# Designing a nanobody against a ribonuclease P protein

Target, the ribonuclease P protein component of Leptonema illini: MSEYKEHVLTDRREFARLFRTGIRKSTRNVQLIFVPGKPEELRFAVCVSVRFGNSVKRNRLKRIFRAALMPYLLRIQKGWVIAVLPTGKTEGLTSTIVAEQLEDLLRSRGMLGGAHG

Starting nanobody: QVQLVESGGGPVEAGGSLRLSCAASGRTFDIYAMAWFRQAPGKEREFLSVLKWDASSPSIADSVKGRFTMSRDPAKITVYLQMNGLKPEDTAVYYCAAGPFDTDFDLRKPGYYLDWGQGTQVTVSS

Here is the predicted structure of the unmutated complex.
Amino acid sequence: MSEYKEHVLTDRREFARLFRTGIRKSTRNVQLIFVPGKPEELRFAVCVSVRFGNSVKRNRLKRIFRAALMPYLLRIQKGWVIAVLPTGKTEGLTSTIVAEQLEDLLRSRGMLGGAHG
Amino acid sequence: QVQLVESGGGPVEAGGSLRLSCAASGRTFDIYAMAWFRQAPGKEREFLSVLKWDASSPSIADSVKGRFTMSRDPAKITVYLQMNGLKPEDTAVYYCAAGPFDTDFDLRKPGYYLDWGQGTQVTVSS
Repeated sequence: MSEYKEHVLTDRREFARLFRTGIRKSTRNVQLIFVPGKPEELRFAVCVSVRFGNSVKRNRLKRIFRAALMPYLLRIQKGWVIAVLPTGKTEGLTSTIVAEQLEDLLRSRGMLGGAHG
Repeated sequence: QVQLVESGGGPVEAGGSLRLSCAASGRTFDIYAMAWFRQAPGKEREFLSVLKWDASSPSIADSVKGRFTMSRDPAKITVYLQMNGLKPEDTAVYYCAAGPFDTDFDLRKPGYYLDWGQGTQVTVSS
């Protein structure tokens, strides 16, 4: 969790820029929004719309999405500001299902860097 | 995509009261949180209060707790800031802001809020 917190988006201008100008790509259950950021940083936010229900349901979704994102924190290339959001239906959604779709999105955008070597 | 219009500012004598209003229009179904900030000359924007979509009560900044309260009219997507016991130090432009998502970002920070009103001036004379 300390590694997660180090990547949480805290810059106020970057959050607004992300949602106004970011590139948006989606799968069945996952939306990725991204924009270039500082070259040596990866910053991210997990964001849940009110349309996904009450606070209990939204907190569960935040936990699922945070858990899905954790394995990728060291694998996503630096220089990005990213939002990850639930989309579509959420019944039966698990962190494993989200992680598979997130990986597909990240790979399709060239954001899962191979190690150099 | 949300327009916010503040009203109710103006001059007031120390010890007096004002009620500010902020009316939201546009894509209001996406609003998760509405907040009040203020900015005095030469200072950064200061968080005052926030009301989340499904919260029963607002979070109020310690600096104004007991004097300021925030409320909402659900029928009109309007929020209010009731300001009592006003002091010359409360002189500032007061801003309404709206943010779209339940997220880990700190709602006391101005950067969370994607939509802002133009502000309304409050001037407290001694």

The target site combines a hydrophobic patch (Leu9, Phe15, Ala16, Phe19, Leu85), a stretch from Ala45 to Val50, and the basic residues Arg12, Arg58, Lys62 and Arg66. The binder approaches mainly through CDR3, helped by CDR1 and CDR2. Numbering is sequential along each chain, not an antibody scheme.

Nothing is measured in a laboratory: all structures and mutation effects are computed predictions. Each trial modifies the current lead, the best design so far.

## The middle of CDR3

Problem 1. What does Asp104Gln do to the starting binder?

Solution. It is predicted to be damaging. Asp104 hydrogen-bonds to target Tyr4 and forms a salt bridge with target Arg66, whereas the variant cannot be placed reliably. Neutral glutamine presumably misses that charge pairing. The lead stands.

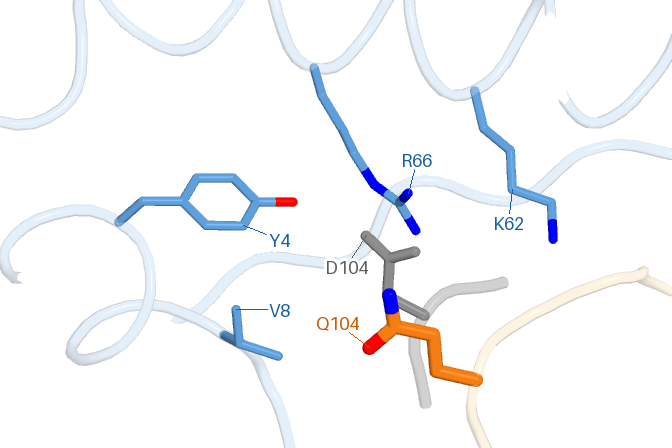
Asp104Gln near target Tyr4, Lys62 and Arg66, with the old side chain gray, the new one orange and target residues blue. Dashes in these pictures mark polar contacts in a single prediction; the discussion ignores those that don't recur across predictions.

Problem 2. How does the neighboring mutation Phe105Ile fare?

Solution. It ranks better and becomes the current lead. Phenylalanine rests on target Leu9 and Thr10; isoleucine keeps Leu9 and reaches target Phe15 and Ala45. The compact, branched side chain seems to fit better, even though binder Arg27 and Arg45 now approach target arginines.

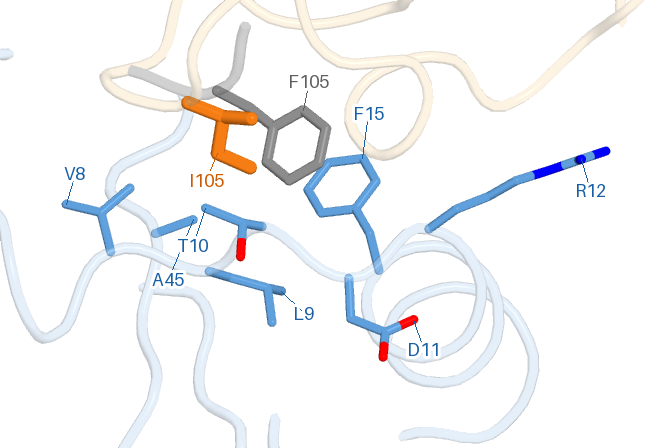
Phe105Ile with target Leu9, Thr10, Phe15 and Ala45.

Problem 3. What follows from Asp102Tyr?

Solution. The modelled interface deteriorates sharply, so the lead stays. Asp102 pairs its backbone with target Val48 and forms salt bridges with target Arg58 and Lys62. Bulky, uncharged tyrosine cannot make those bridges, which may explain why no dependable pose emerges.

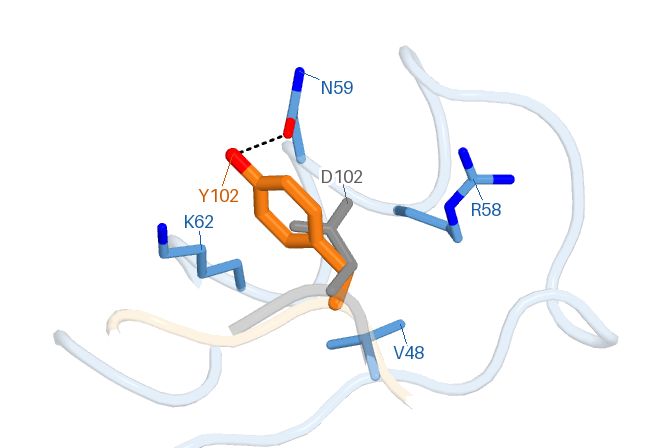
Asp102Tyr with target Val48, Arg58 and Lys62.

## CDR2 and the hydrophobic patch

Problem 4. What is the effect of Trp53Arg in CDR2?

Solution. It ranks far better and is carried forward. Tryptophan has no lasting target contact, while arginine lies against target Val50, plausibly using its aliphatic stem. The two like-charge approaches from trial 2 disappear, as does a salt bridge from binder Asp30 to target Arg51. These changes only partly explain so large a gain.

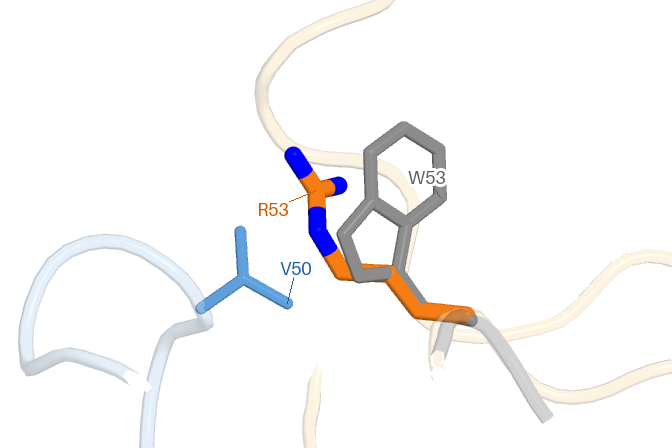
Trp53Arg with target Val50.

Problem 5. How does Phe101Leu in CDR3 compare?

Solution. Predicted binding is reduced, and Phe101 stays. Leucine still touches target Phe19, Cys47, Ser49 and Leu85, but loses target Phe15. A broad aromatic ring probably covers this surface more fully.

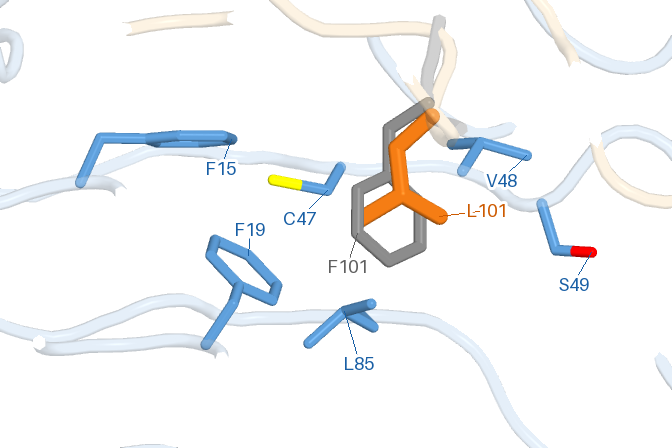
Phe101Leu with target Phe15, Phe19, Cys47, Ser49 and Leu85.

Problem 6. What about Leu114Phe, late in CDR3?

Solution. This is predicted to destabilize the complex severely and is dropped. Leucine nestles against the target helix at Phe15 and Ala16; the variant has no trustworthy placement. The larger, rigid ring may not fit there.

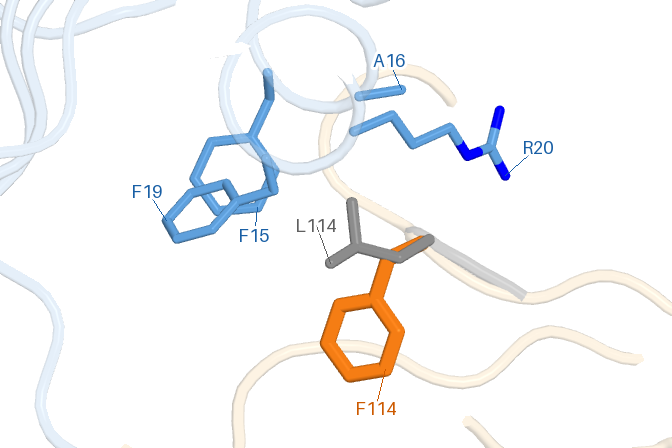
Leu114Phe laid onto the earlier design's pose, with target Phe15, Ala16, Phe19 and Arg20.

Problem 7. What happens with Ile105Arg?

Solution. It ranks worse, so Ile105 remains. Arginine keeps target Phe15 but trades packing on target Leu9 and Ala45 for hydrogen bonds to the Leu9 and Thr10 backbone. Binder Phe101 and Tyr112 also lose contacts, and binder Arg45 nears target Arg12. The new bonds apparently do not repay the lost packing and added positive charge.

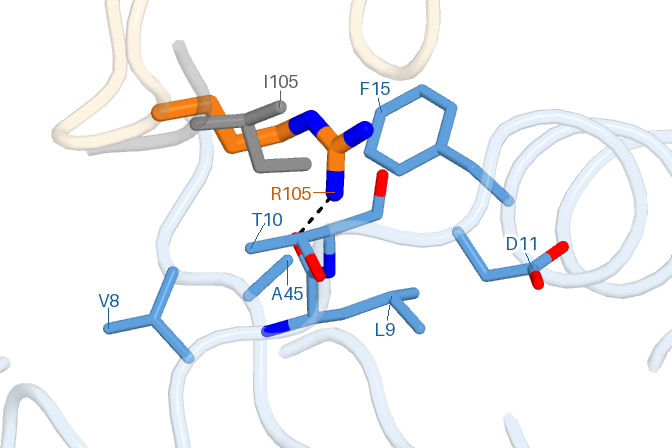
Ile105Arg with target Leu9, Thr10, Phe15 and Ala45.

Problem 8. How does the CDR3 combination Gly99Leu/Phe101Tyr/Lys109Gly/Tyr112Ala fare?

Solution. The modelled interface improves, and all four mutations enter the current lead. Leu99 packs against target Phe15, where glycine had no steady contact. Tyr101 retains the old ring's partners except Phe15, Ala112 largely gives up Phe15, and Gly109, replacing a lysine without steady contacts, only grazes target Arg12.

Elsewhere, binder Gly111 gains a backbone hydrogen bond with target Arg12 and binder Asp104 a salt bridge with target Lys62, while binder Ile105 leaves target Leu9 and Ala45. No single mutation can be given the credit.

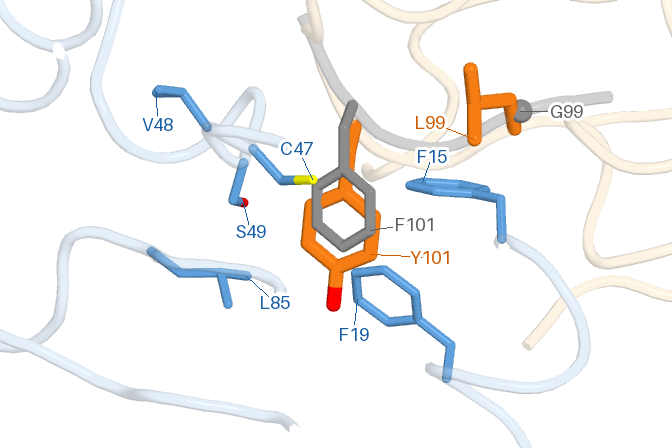
Phe101Tyr and Gly99Leu with target Phe15, Phe19, Cys47, Ser49 and Leu85.

Problem 9. What does Tyr101Gly do?

Solution. Predicted binding is greatly reduced, and the lead is kept. Tyrosine covers target Phe19, Cys47, Ser49 and Leu85, while glycine merely brushes target Cys47 and Val48. As with leucine in trial 5, the result suggests that this surface needs a ring.

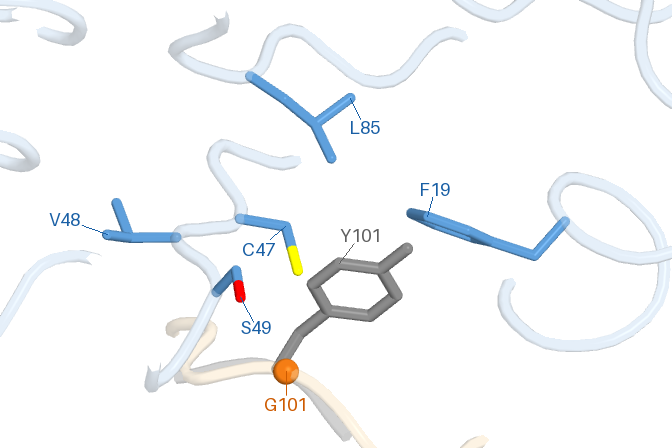
Tyr101Gly with target Phe19, Cys47, Val48, Ser49 and Leu85.

## Charged contacts and their surroundings

Problem 10. How does Asp54Tyr in CDR2 perform?

Solution. It ranks far worse and is discarded. Aspartate sits against target Ser55 and forms a salt bridge with target Arg58, which tyrosine hardly reaches. Losing the charge pair is a likely cause.

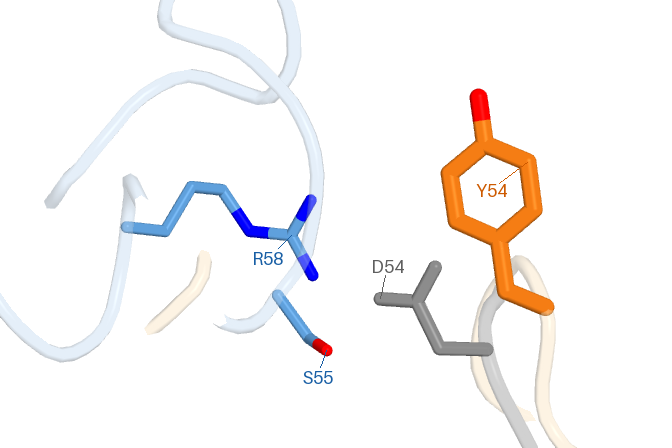
Asp54Tyr with target Ser55 and Arg58.

Problem 11. What results from Asp30Gly/Leu99Met/Tyr101Ser/Gly111Trp, spanning CDR1 and CDR3?

Solution. The set is predicted to be highly damaging, leaving the lead unchanged. No reliable pose is found. Asp30 only skims target Val50 in the lead, but Leu99 and Tyr101 cover the hydrophobic patch, and Gly111 bonds to the backbone of target Arg12 and Ala16. Losing the ring or crowding the helix could each contribute.

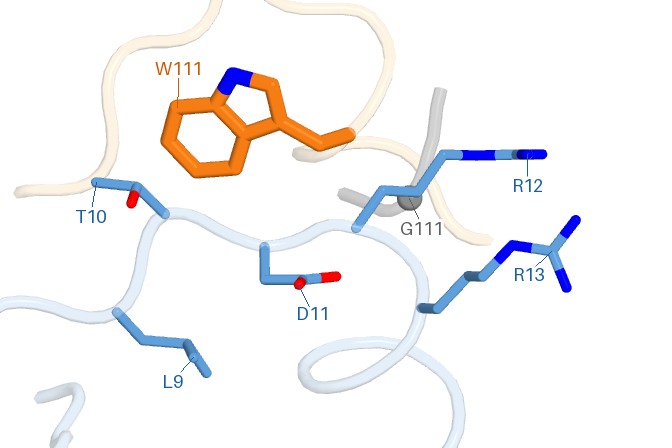
Gly111Trp with target residues Leu9 through Arg13.

Problem 12. How does Tyr101Phe/Asp102Glu/Asp104Gln/Gly111Leu in CDR3 compare?

Solution. It ranks worse and is not kept. Phe101 gains target Phe15 but loses target Ser49 and Leu85. Glu102 retains only the salt bridge to target Lys62, and Gln104 exchanges its salt bridges for contact with target Val8. Leu111 packs on the target helix without glycine's backbone bonds, and binder Thr103 lets go of target Val46 and Cys47. New CDR1 contacts apparently do not compensate, though the blame cannot be apportioned.

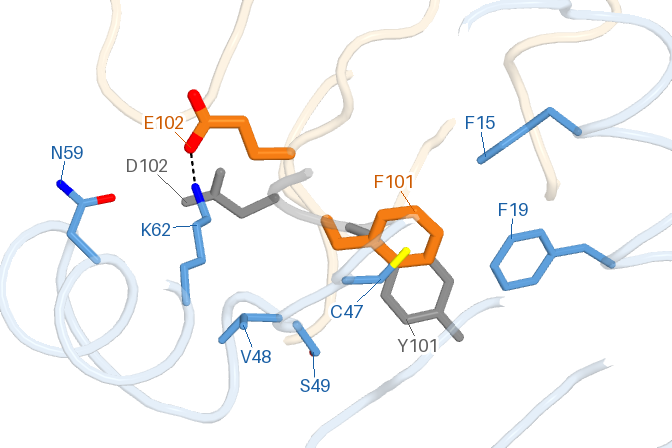
Tyr101Phe and Asp102Glu with target Phe15, Phe19, Cys47, Val48 and Lys62.

## Contacts across the three loops

Problem 13. What is the effect of Tyr32Thr/Asp54Glu/Ile105Trp/Leu114Phe?

Solution. The modelled interface deteriorates badly, and the lead holds. The original residues touch target Val50, Arg58, Phe15 and Ala16, among others; the variant has no credible placement. Leu114Phe, already very damaging alone in prediction, may be enough to explain this.

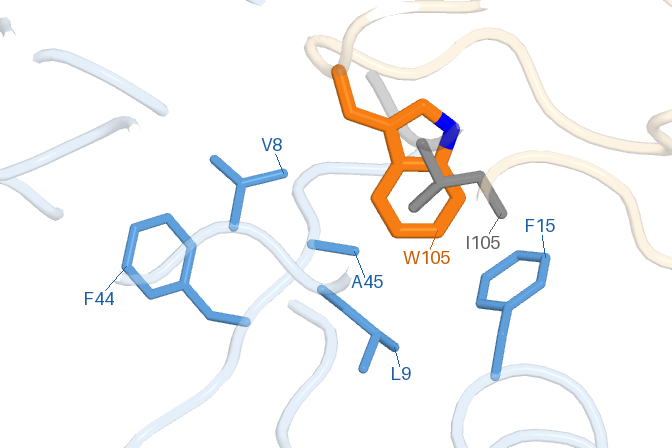
Ile105Trp with target Val8, Leu9, Phe15, Phe44 and Ala45.

Problem 14. And Tyr32Val/Asp54Asn/Tyr101Gln/Leu114Phe?

Solution. This ranks far worse and is set aside. It removes the rings facing target Val50 and Phe19, neutralizes a partner of target Arg58, and repeats Leu114Phe. Without a dependable pose, these effects cannot be separated.

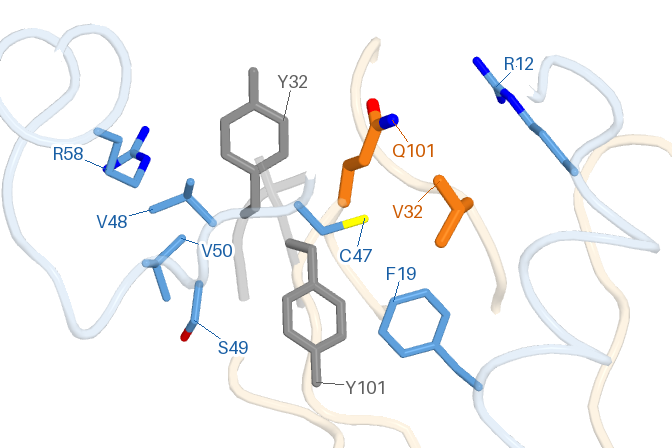
Tyr101Gln and Tyr32Val with target Phe19, Cys47, Ser49 and Val50.

Problem 15. What does Leu114Gly do in CDR3?

Solution. It is predicted to destabilize the complex strongly, so Leu114 stays. Leucine's packing on target Phe15, Ala16 and Phe19 vanishes, along with the backbone bond from binder Gly111 to target Arg12. With phenylalanine also faring poorly, the position seems to need an intermediate size.

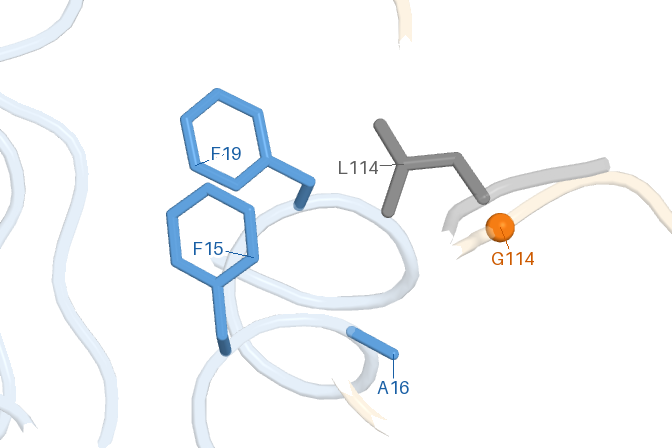
Leu114Gly with target Phe15, Ala16 and Phe19.

Problem 16. How does Asp102Glu fare by itself?

Solution. Predicted binding is reduced, and Asp102 is retained. Glutamate preserves the backbone bond to target Val48 and the salt bridges to target Arg58 and Lys62, but no longer packs on Val48. The contacts explain little; the longer side chain may simply sit less snugly.

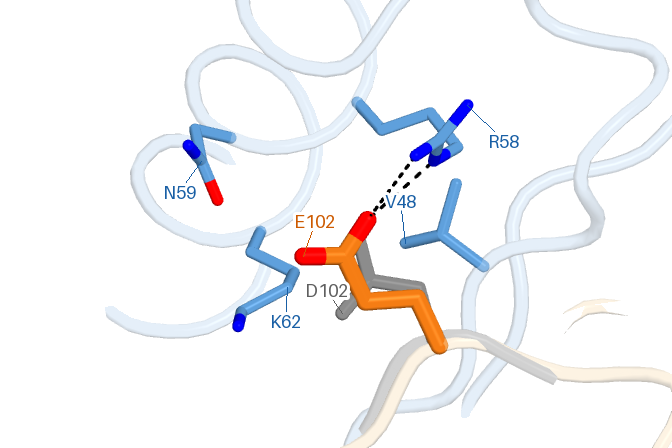
Asp102Glu with target Val48, Arg58 and Lys62.

Problem 17. What follows from Tyr32Ser in CDR1?

Solution. It ranks far worse, and the lead is unchanged. Tyrosine leans on target Val50, which serine scarcely touches, and binder Asp104 loses its salt bridge to target Lys62. The ring may help hold the binder in position.

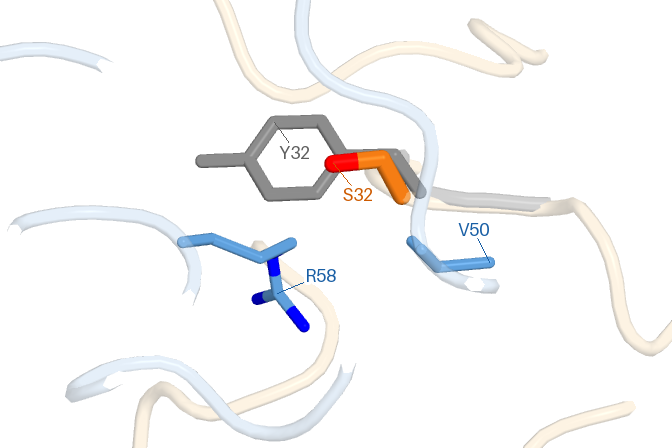
Tyr32Ser with target Val50 and Arg58.

## What this target wants

The best design comes from trial 8 and carries Trp53Arg/Gly99Leu/Phe101Tyr/Phe105Ile/Lys109Gly/Tyr112Ala. It ranks far better than the start, with a confidently predicted interface.

Its sequence: QVQLVESGGGPVEAGGSLRLSCAASGRTFDIYAMAWFRQAPGKEREFLSVLKRDASSPSIADSVKGRFTMSRDPAKITVYLQMNGLKPEDTAVYYCAALPYDTDIDLRGPGAYLDWGQGTQVTVSS

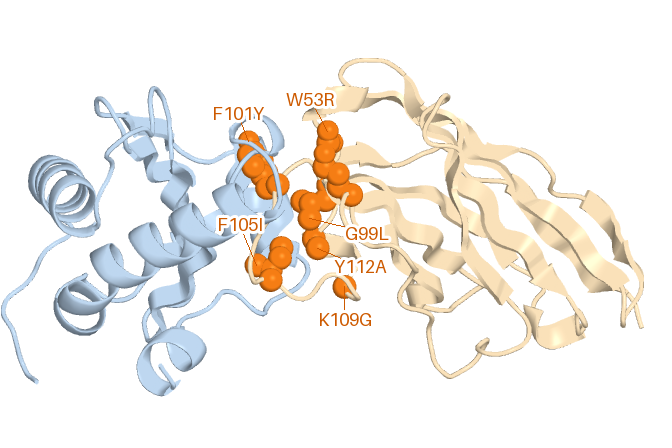
The whole final complex, with the target pale blue, the binder pale orange and side chains that differ from the start as orange spheres.

On the hydrophobic patch, the predictions favor an aromatic ring at binder position 101, isoleucine at 105 and leucine at 114. Leu99 adds packing there, though it is supported only as part of a combination. Against target Val50, they favor binder Tyr32 and Arg53.

For target Arg58, Lys62 and Arg66, they favor aspartates at binder positions 54, 102 and 104; at 102, even glutamate ranks worse. The best model also holds hydrogen bonds from binder Asp102, Thr103 and Gly111 to the target backbone.

The predictions argue against neutralizing those aspartates, shrinking the rings at 32 and 101, placing arginine at 105, or making position 114 either much smaller or bulkier.